Interviewer: An arginine stands out in this site, offering a charged side chain from a loop. It belongs to our target, a protein-tyrosine-phosphatase from a Rhodospirillaceae bacterium: MVKILFVCTGNICRSPSAEAVFRHIVANENLSDAIIADSVGLHGFHVGEPPDARAIAAASQRGYSMLGLRSRRIHPQDFDTFDFFLTMDIGHFEALHQICPRDQAAKIEMFLSAAPNCGATDVPDPFYGSMKEFERALDLIEIGANAWLERIKQSIF

The starting binder is a nanobody, numbered sequentially along its chain: QVQLVESGGGLVQAGGSLRLSCAASGSTFSNYNIGWYRQAPGKQRELVAAIIIRSYIIYADSVKGRFTISRDNAKNTVYLQMNSLKPGDTAVYYCNLEDIMSPEGTHYWGQGTQVTVSS

The two are predicted to dock like this:
């Protein structure tokens, strides 16, 4: 069983979208028993809140459900629980390294590192943008999620 | 017990500057996310600026380039330097500490300081 944690700032826009997309494609390949996904934020201002309504709308139009997702903040115990910490941008990557146990630092990767040819290194924060920013973020999230599923399948088998 | 006291608010003309201070007692900053939030009448409280996990700094787009968050660990104080103030910055400004070690995401809030920007 491989456990994946998607990380962004508040866990209302980027990381819950990545979780929803990833779960969808994992389920479509009948891998839900082998691959588990969750998402988290670096700060807890939104803890307990559902994802941003614009993120929900963009994902729903493409068939991805965020029903039942609630923001939570990262905890030290997550480093014991999860195998990969996939960070939406470089700021998240650097922040996690400041609290990560030294012997688990290899678990932290940039989300888009699995898709090096996609033309971006970060998933930009759409929070202060329009629906165009949410659609662009979701485009990148689809690319990264599919690339990560392929990488993880190779490591299982 | 953590207590937070904001100061430095007041009335200022558009284009002016203010520096907000938030003094913490009962704990140190090392295990907290630190933030400034604001709430205008009839609006939801919104993030203005934060220092997350000791060094990751974020700003709301509406204040980026005009406001600077900083801290002085020796004084156990966090600051918000507010330059080029606009009437739309009028709000009560709140300091927040979030315990990084708490599973529930425990927050401590100050009582707030009023900032009023006149045209």
């Amino acid at each position: 069983m491989v456990k994946i944690l998607f990380v962004c700032t508040g866990n209302i826009c980027r990381s819950p979208s990545a979780e929803a997309v990833f779960r969808h494609i994992v389920a479509n390949e009948n891998l839900s028993d082998a691959i588990i996904a969750d998402s988290v934020g670096l700060h807890g201002f939104h803890v307990g809140e559902p994802p941003d309504a614009r993120a929900i709308a963009a994902a729903s139009q493409r068939g991805y459900s965020m029903l039942g997702l609630r923001s939570r903040r990262i905890h030290p115990q997550d480093f014991d629980t999860f195998d990969f910490f996939l960070t939406m941008d470089i700021g998240h990557f650097e922040a996690l390294h400041q609290i990560c146990p030294r012997d688990q630092a290899a678990k932290i990767e940039m989300f888009l590192s699995a898709a090096p040819n996609c033309g971006a290194t970060d998933v930009p924060d759409p929070f202060y943008g329009s629906m165009k920013e949410f659609e662009r973020a979701l485009d990148l999230i689809e690319i990264g999620a599919n690339a990560w599923l392929e990488r993880i399948k190779q490591s299982i088998f | 017990q953590v207590q937070l006291v904001e100061s430095g608010g007041g009335l200022v003309q558009a284009g002016g500057s203010l520096r907000l201070s938030c003094a913490a007692s009962g704990s140190t900053f090392s295990n907290y996310n630190i933030g400034w939030y604001r709430q205008a009448p009839g609006k939801q409280r919104e993030l203005v600026a934060a220092i997350i996990i000791r060094s990751y700094i974020i700003y709301a787009d509406s204040v980026k380039g005009r406001f600077t968050i900083s801290r002085d660990n020796a004084k156990n104080t966090v600051y918000l330097q507010m330059n080029s103030l606009k009437p739309g910055d009028t709000a009560v400004y709140y300091c927040n500490l979030e315990d990084i070690m708490s599973p529930e995401g425990t927050h401590y809030w100050g009582q707030g300081t009023q900032v009023t920007v006149s045209s």

How do they meet?

Designer: All structures and binding effects here are computed predictions, not experimental measurements. The binder's CDR3 loop hydrogen-bonds through its backbone to that arginine, Arg73, while CDR2 lies against target Leu42 and the helix carrying Ala95, Gln98 and Ile99.

Interviewer: What does Asn33Gly do in the binder's CDR1?

Designer: It ranks far lower than the start. Asn33 hydrogen-bonds to the backbone of target Leu42 and rests against His43. Glycine has no side chain for either job, which may be why the mutant has no reliable placement.

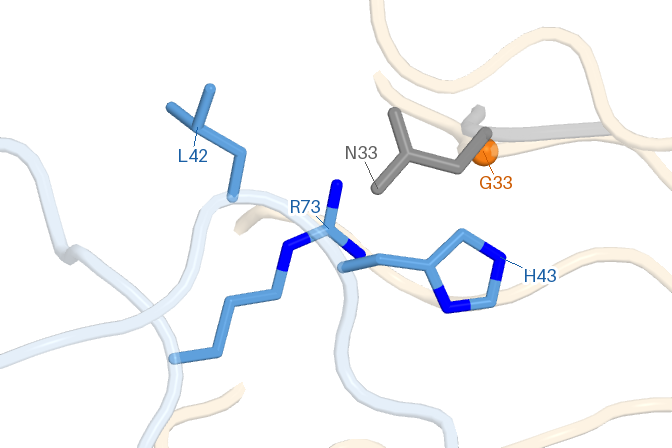
Asn33Gly near target Leu42, His43 and Arg73, with the old side chain gray, the new orange and target residues blue. Here and below, any dashes link polar atoms that lie close in one sampled model; only those that persist from model to model count as bonds in the text.

Interviewer: And Asn33Gln/Ile100Leu, which also involves CDR3?

Designer: Binding is predicted to diminish sharply, leaving the complex uncertain. Glutamine keeps the amide but may be too long for the bond to target Leu42. Ile100, whose backbone bonds to target Arg73, changes too, so neither substitution can take sole blame.

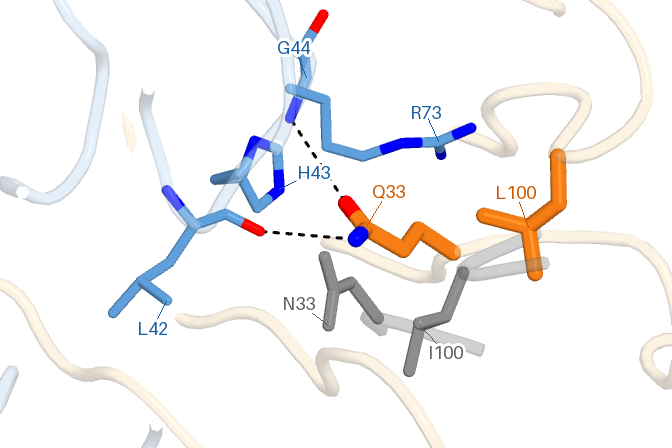
Asn33Gln/Ile100Leu with target Leu42, His43, Gly44 and Arg73.

Interviewer: What about Ile52Phe/Tyr56Phe in CDR2?

Designer: That mutant is much less likely to bind, by the model. Ile52 sits against target Leu42 and His43, and Tyr56 against Leu42, Gly91, His92 and Ala95. Extra bulk at 52 or the missing hydroxyl at 56 could matter, but no dependable structure settles it.

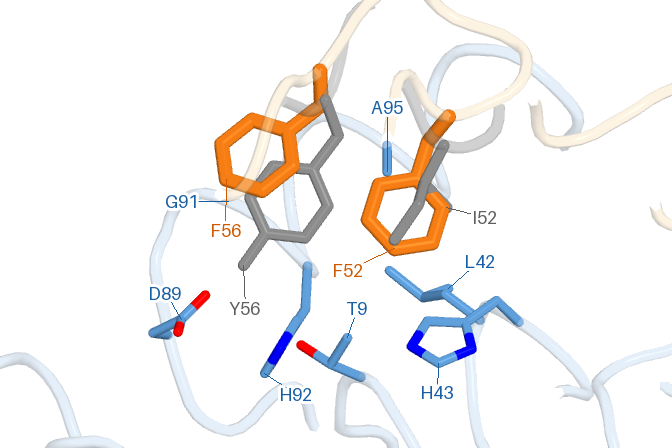
Ile52Phe/Tyr56Phe overlaid on the earlier pose, near target Leu42, His43 and His92.

Interviewer: And Ile52Lys alone?

Designer: It ranks far lower, with no convincing fit. A long, charged side chain probably makes a poor replacement for a compact hydrophobic one beside target Leu42.

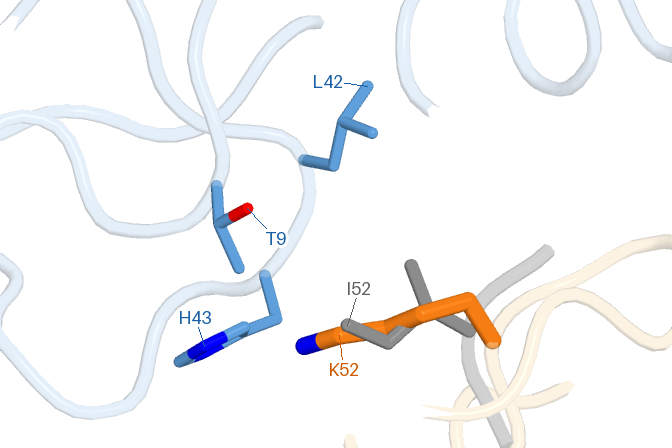
Ile52Lys overlaid on the earlier pose, near target Thr9, Leu42 and His43.

Interviewer: How does Ile53Phe/Ser55Ala fare in the same loop?

Designer: It is predicted to be very harmful. Ile53 nestles among target Leu42, Ala95 and Ile99, and Ser55 hydrogen-bonds to target Gln98. Phenylalanine may crowd that patch, and alanine lacks the hydroxyl, but the new contacts are unresolved.

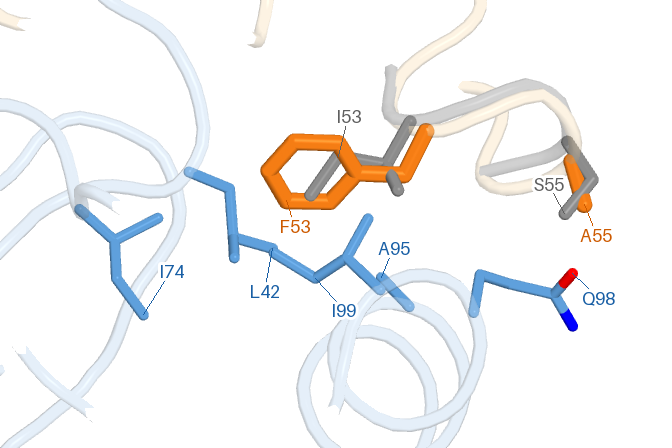
Ile53Phe/Ser55Ala with target Leu42, Ala95, Gln98 and Ile99.

Interviewer: What about Ile100Glu/Pro103Gln in CDR3?

Designer: The pair ranks far lower, so the start remains the best design so far. There, Ile100's backbone bonds to target Arg73 and Pro103 leans on target His75. Adding charge while removing proline's rigidity might unsettle the loop, though the mutant cannot be placed with confidence.

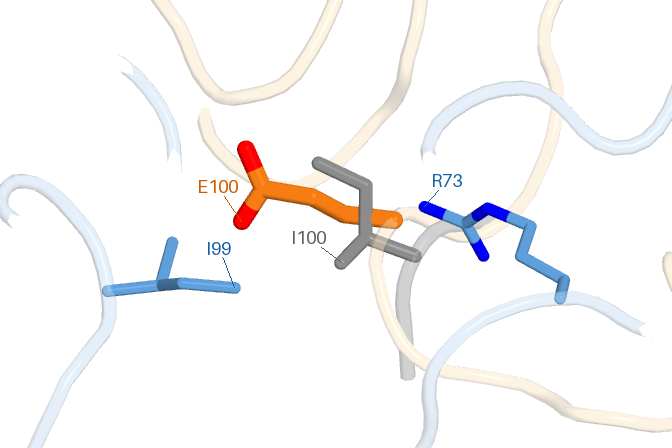
Ile100Glu with target Arg73 and Ile99.

Interviewer: And Ser55Val in CDR2?

Designer: It ranks higher and is carried forward. Valine trades the hydrogen bond to target Gln98 for packing against Ala95 and Gln98, suggesting that this helix face suits a small, branched hydrophobic group. Elsewhere, binder Glu98 gains packing against target Arg73.

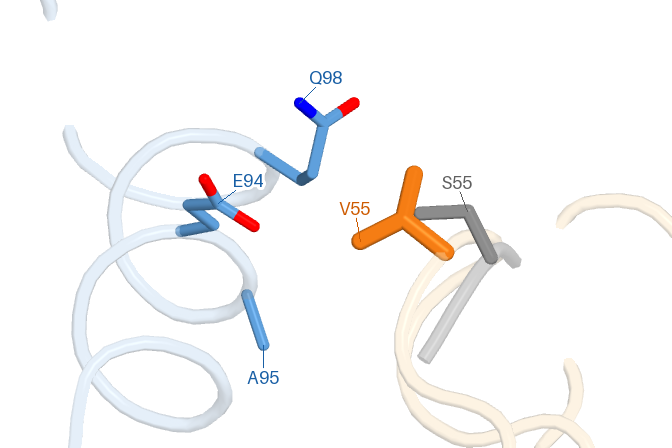
Ser55Val with target Glu94, Ala95 and Gln98.

Interviewer: On that background, what does Ile53Met/Ile100Leu do?

Designer: It is predicted to be harmless, but brings no gain and is not kept. Met53 retains target Leu42, Ala95 and Ile99, losing a contact that Ile53 now makes with Gln98. Leu100 loses the backbone bond and only grazes target Arg73 and Pro76. This tolerance hints that Asn33Gln is the problem in the earlier pair.

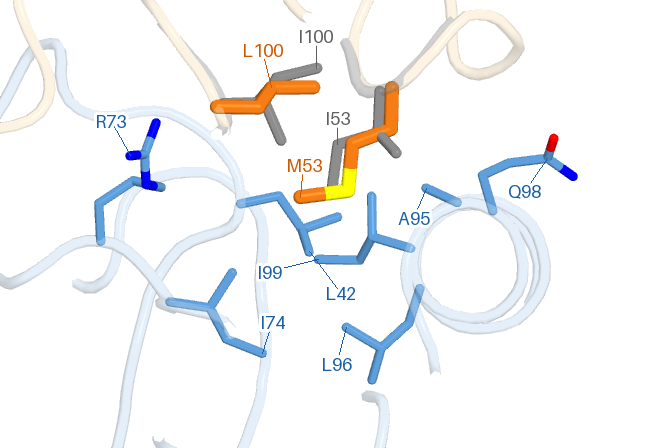
Ile53Met/Ile100Leu with target Leu42, Arg73, Ala95 and Ile99.

Interviewer: And Ile53Leu/Pro103Val?

Designer: The ranking is about the same, and neither is adopted. Leu53 keeps target Ala95 and Ile99 but lets go of Leu42 and Gln98. Val103 replaces proline's packing against target His75 with a backbone hydrogen bond. Position 53 seems to accept several nonaromatic hydrophobic shapes.

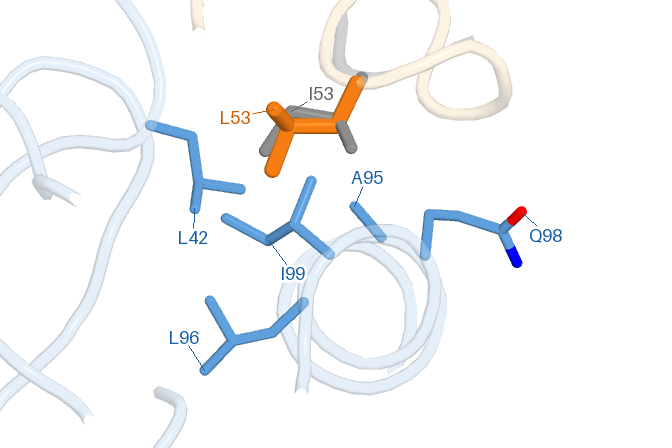
Ile53Leu with target Leu42, Ala95, Gln98 and Ile99.

Interviewer: What happens with Tyr56Thr?

Designer: It is predicted to diminish binding greatly. In the best design so far, Tyr56 hydrogen-bonds to target Thr9 and lies against Thr9, Gly91 and His92. Threonine has a hydroxyl but probably cannot span that surface, and no trustworthy arrangement emerges.

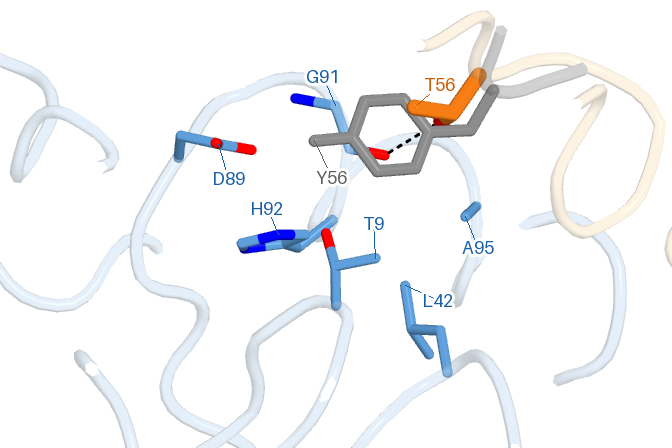
Tyr56Thr with target Thr9, Gly91 and His92.

Interviewer: And Arg54Tyr/Glu98Gln, across CDR2 and CDR3?

Designer: By the model, this mutant is far less likely to bind. Arg54 bonds to the backbone of target Gln98. Binder Glu98 touches target His43, bonds to Gly44's backbone and forms a salt bridge with Arg73. Neutral glutamine cannot keep that bridge, a plausible cause, but the substitutions come together and their geometry is uncertain.

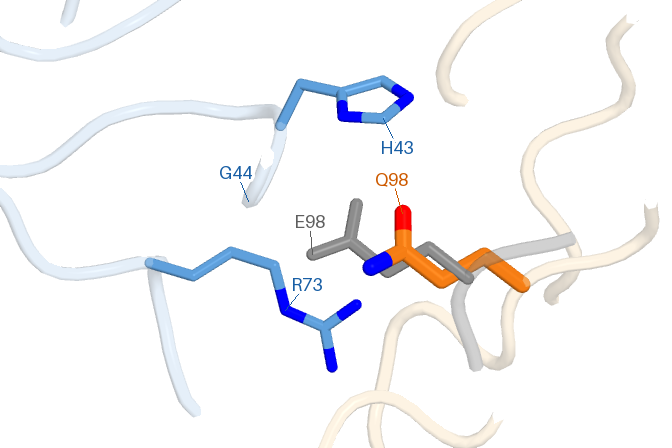
Glu98Gln with target His43, Gly44 and Arg73.

Interviewer: How does Ser102Val/Pro103Arg fare in CDR3?

Designer: It is predicted to boost binding, and both substitutions join Val55. Position 102 keeps its backbone bond to target Arg73. Arg103 preserves the packing against target His75 and adds a backbone hydrogen bond to it. Unlike proline, arginine has a backbone NH to donate, but Val103 also bonds there without a gain, so that bond may not explain the result.

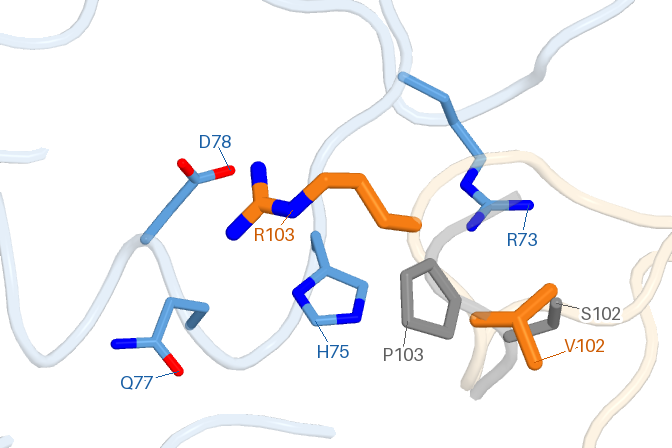
Ser102Val/Pro103Arg with target Arg73, His75, Gln77 and Asp78.

Interviewer: What about Ile100Phe/Gly105Asn in the same loop?

Designer: It ranks higher and becomes the best design so far. Beforehand, Ile100 only skims target Arg73, Pro76 and Ile99, and Gly105 hardly reaches Arg73. Now Phe100 presses against target Ile99, while Asn105 bonds to target Gly44's backbone and meets Val47. Both appear to fill underused space, though their separate contributions are unknown.

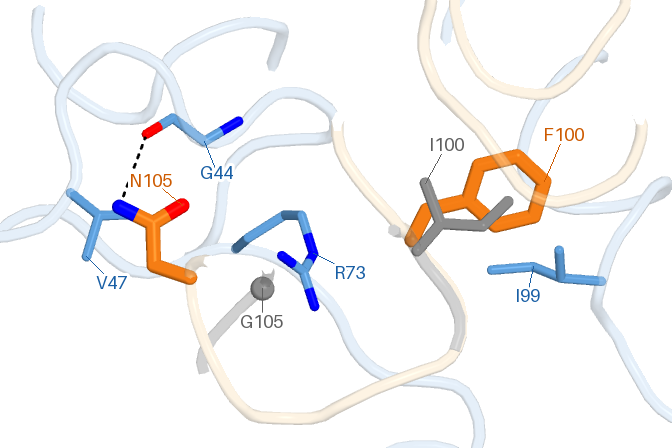
Ile100Phe/Gly105Asn with target Gly44, Val47, Arg73 and Ile99.

Interviewer: And Tyr56Phe/Asp99Asn, in CDR2 and CDR3?

Designer: That ranks about level and is not retained. Phe56 loses the hydrogen bond to target Thr9 but still covers Thr9, Leu42, Gly91 and His92. Asn99 preserves the backbone bond to target Arg73. The ring at 56 seems to matter more than its hydroxyl, which points toward Ile52Phe as the trouble in Ile52Phe/Tyr56Phe.

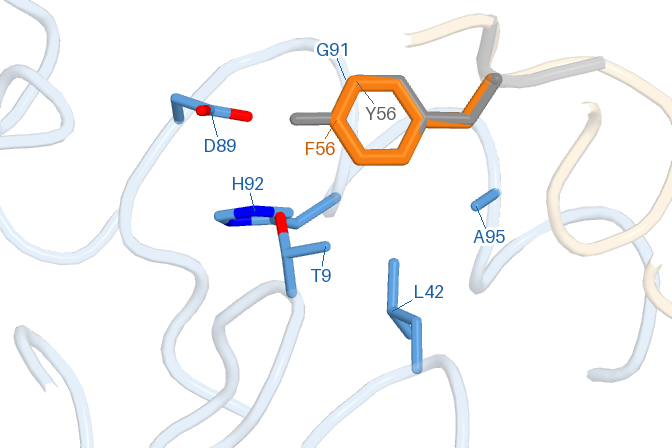
Tyr56Phe with target Thr9, Leu42, Gly91 and His92.

Interviewer: What about Tyr56Asp/Asp99Leu?

Designer: It is predicted to be severely harmful, with no credible bound position. Aspartate replaces the ring beside target Leu42 with a short, charged group. That fits the threonine result, although Leu99 could also disturb the backbone bond to target Arg73.

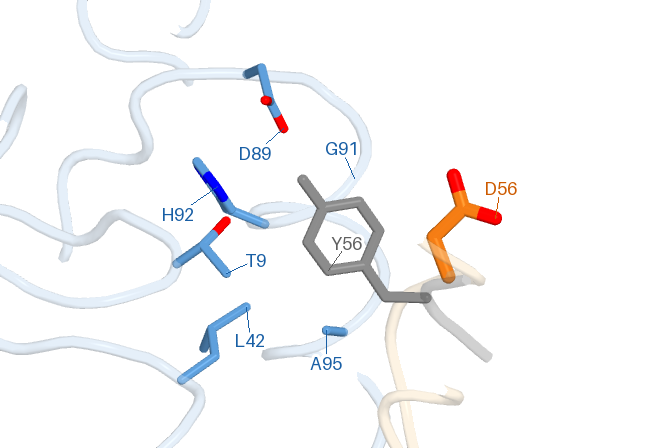
Tyr56Asp overlaid on the earlier pose, near target Thr9, Leu42, Asp89 and His92.

Interviewer: And Arg103Ser/Glu104Leu in CDR3?

Designer: It ranks lower and is dropped. Ser103 touches target His75 and bonds to it through the backbone, but lacks the hydrogen bond Arg103 now makes to target Gln77. Leu104 merely brushes target Arg73, where Glu104 has a backbone bond. Either loss could contribute.

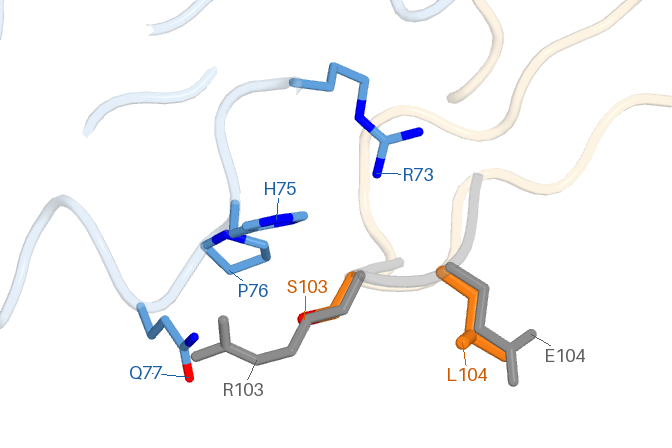
Arg103Ser/Glu104Leu with target Arg73, His75, Pro76 and Gln77.

Interviewer: Which design ranks highest overall?

Designer: Ser55Val/Ile100Phe/Ser102Val/Pro103Arg/Gly105Asn ranks far higher than the start, with a confidently predicted interface. Its sequence is: QVQLVESGGGLVQAGGSLRLSCAASGSTFSNYNIGWYRQAPGKQRELVAAIIIRVYIIYADSVKGRFTISRDNAKNTVYLQMNSLKPGDTAVYYCNLEDFMVRENTHYWGQGTQVTVSS

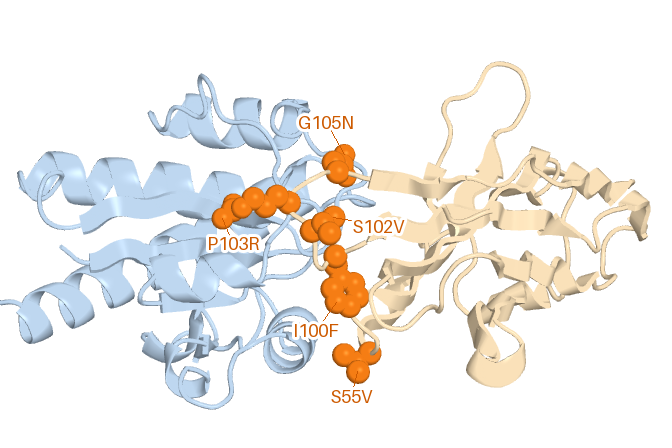
The final complex, with the target pale blue, the binder pale orange and side chains that differ from the start as orange spheres.

Interviewer: What does this target want from a binder?

Designer: Around target Leu42 and His43, the predictions favor the binder's short amide at 33 and isoleucine at 52. Along the neighboring helix, they favor a nonaromatic hydrophobic residue at binder position 53, valine at 55 and an aromatic ring at 56.

In CDR3, they favor an acidic Glu98 and a backbone that hydrogen-bonds to target Arg73. Phe100 reaches target Ile99, Arg103 reaches His75 and Gln77, and Asn105 reaches Gly44 and Val47, though all this CDR3 evidence comes from paired substitutions.

The predictions argue most directly against glycine at 33, lysine at 52 and losing the ring at 56. Less certainly, they discourage lengthening 33, putting rings at 52 or 53, neutralizing 98 and placing an acid at 100.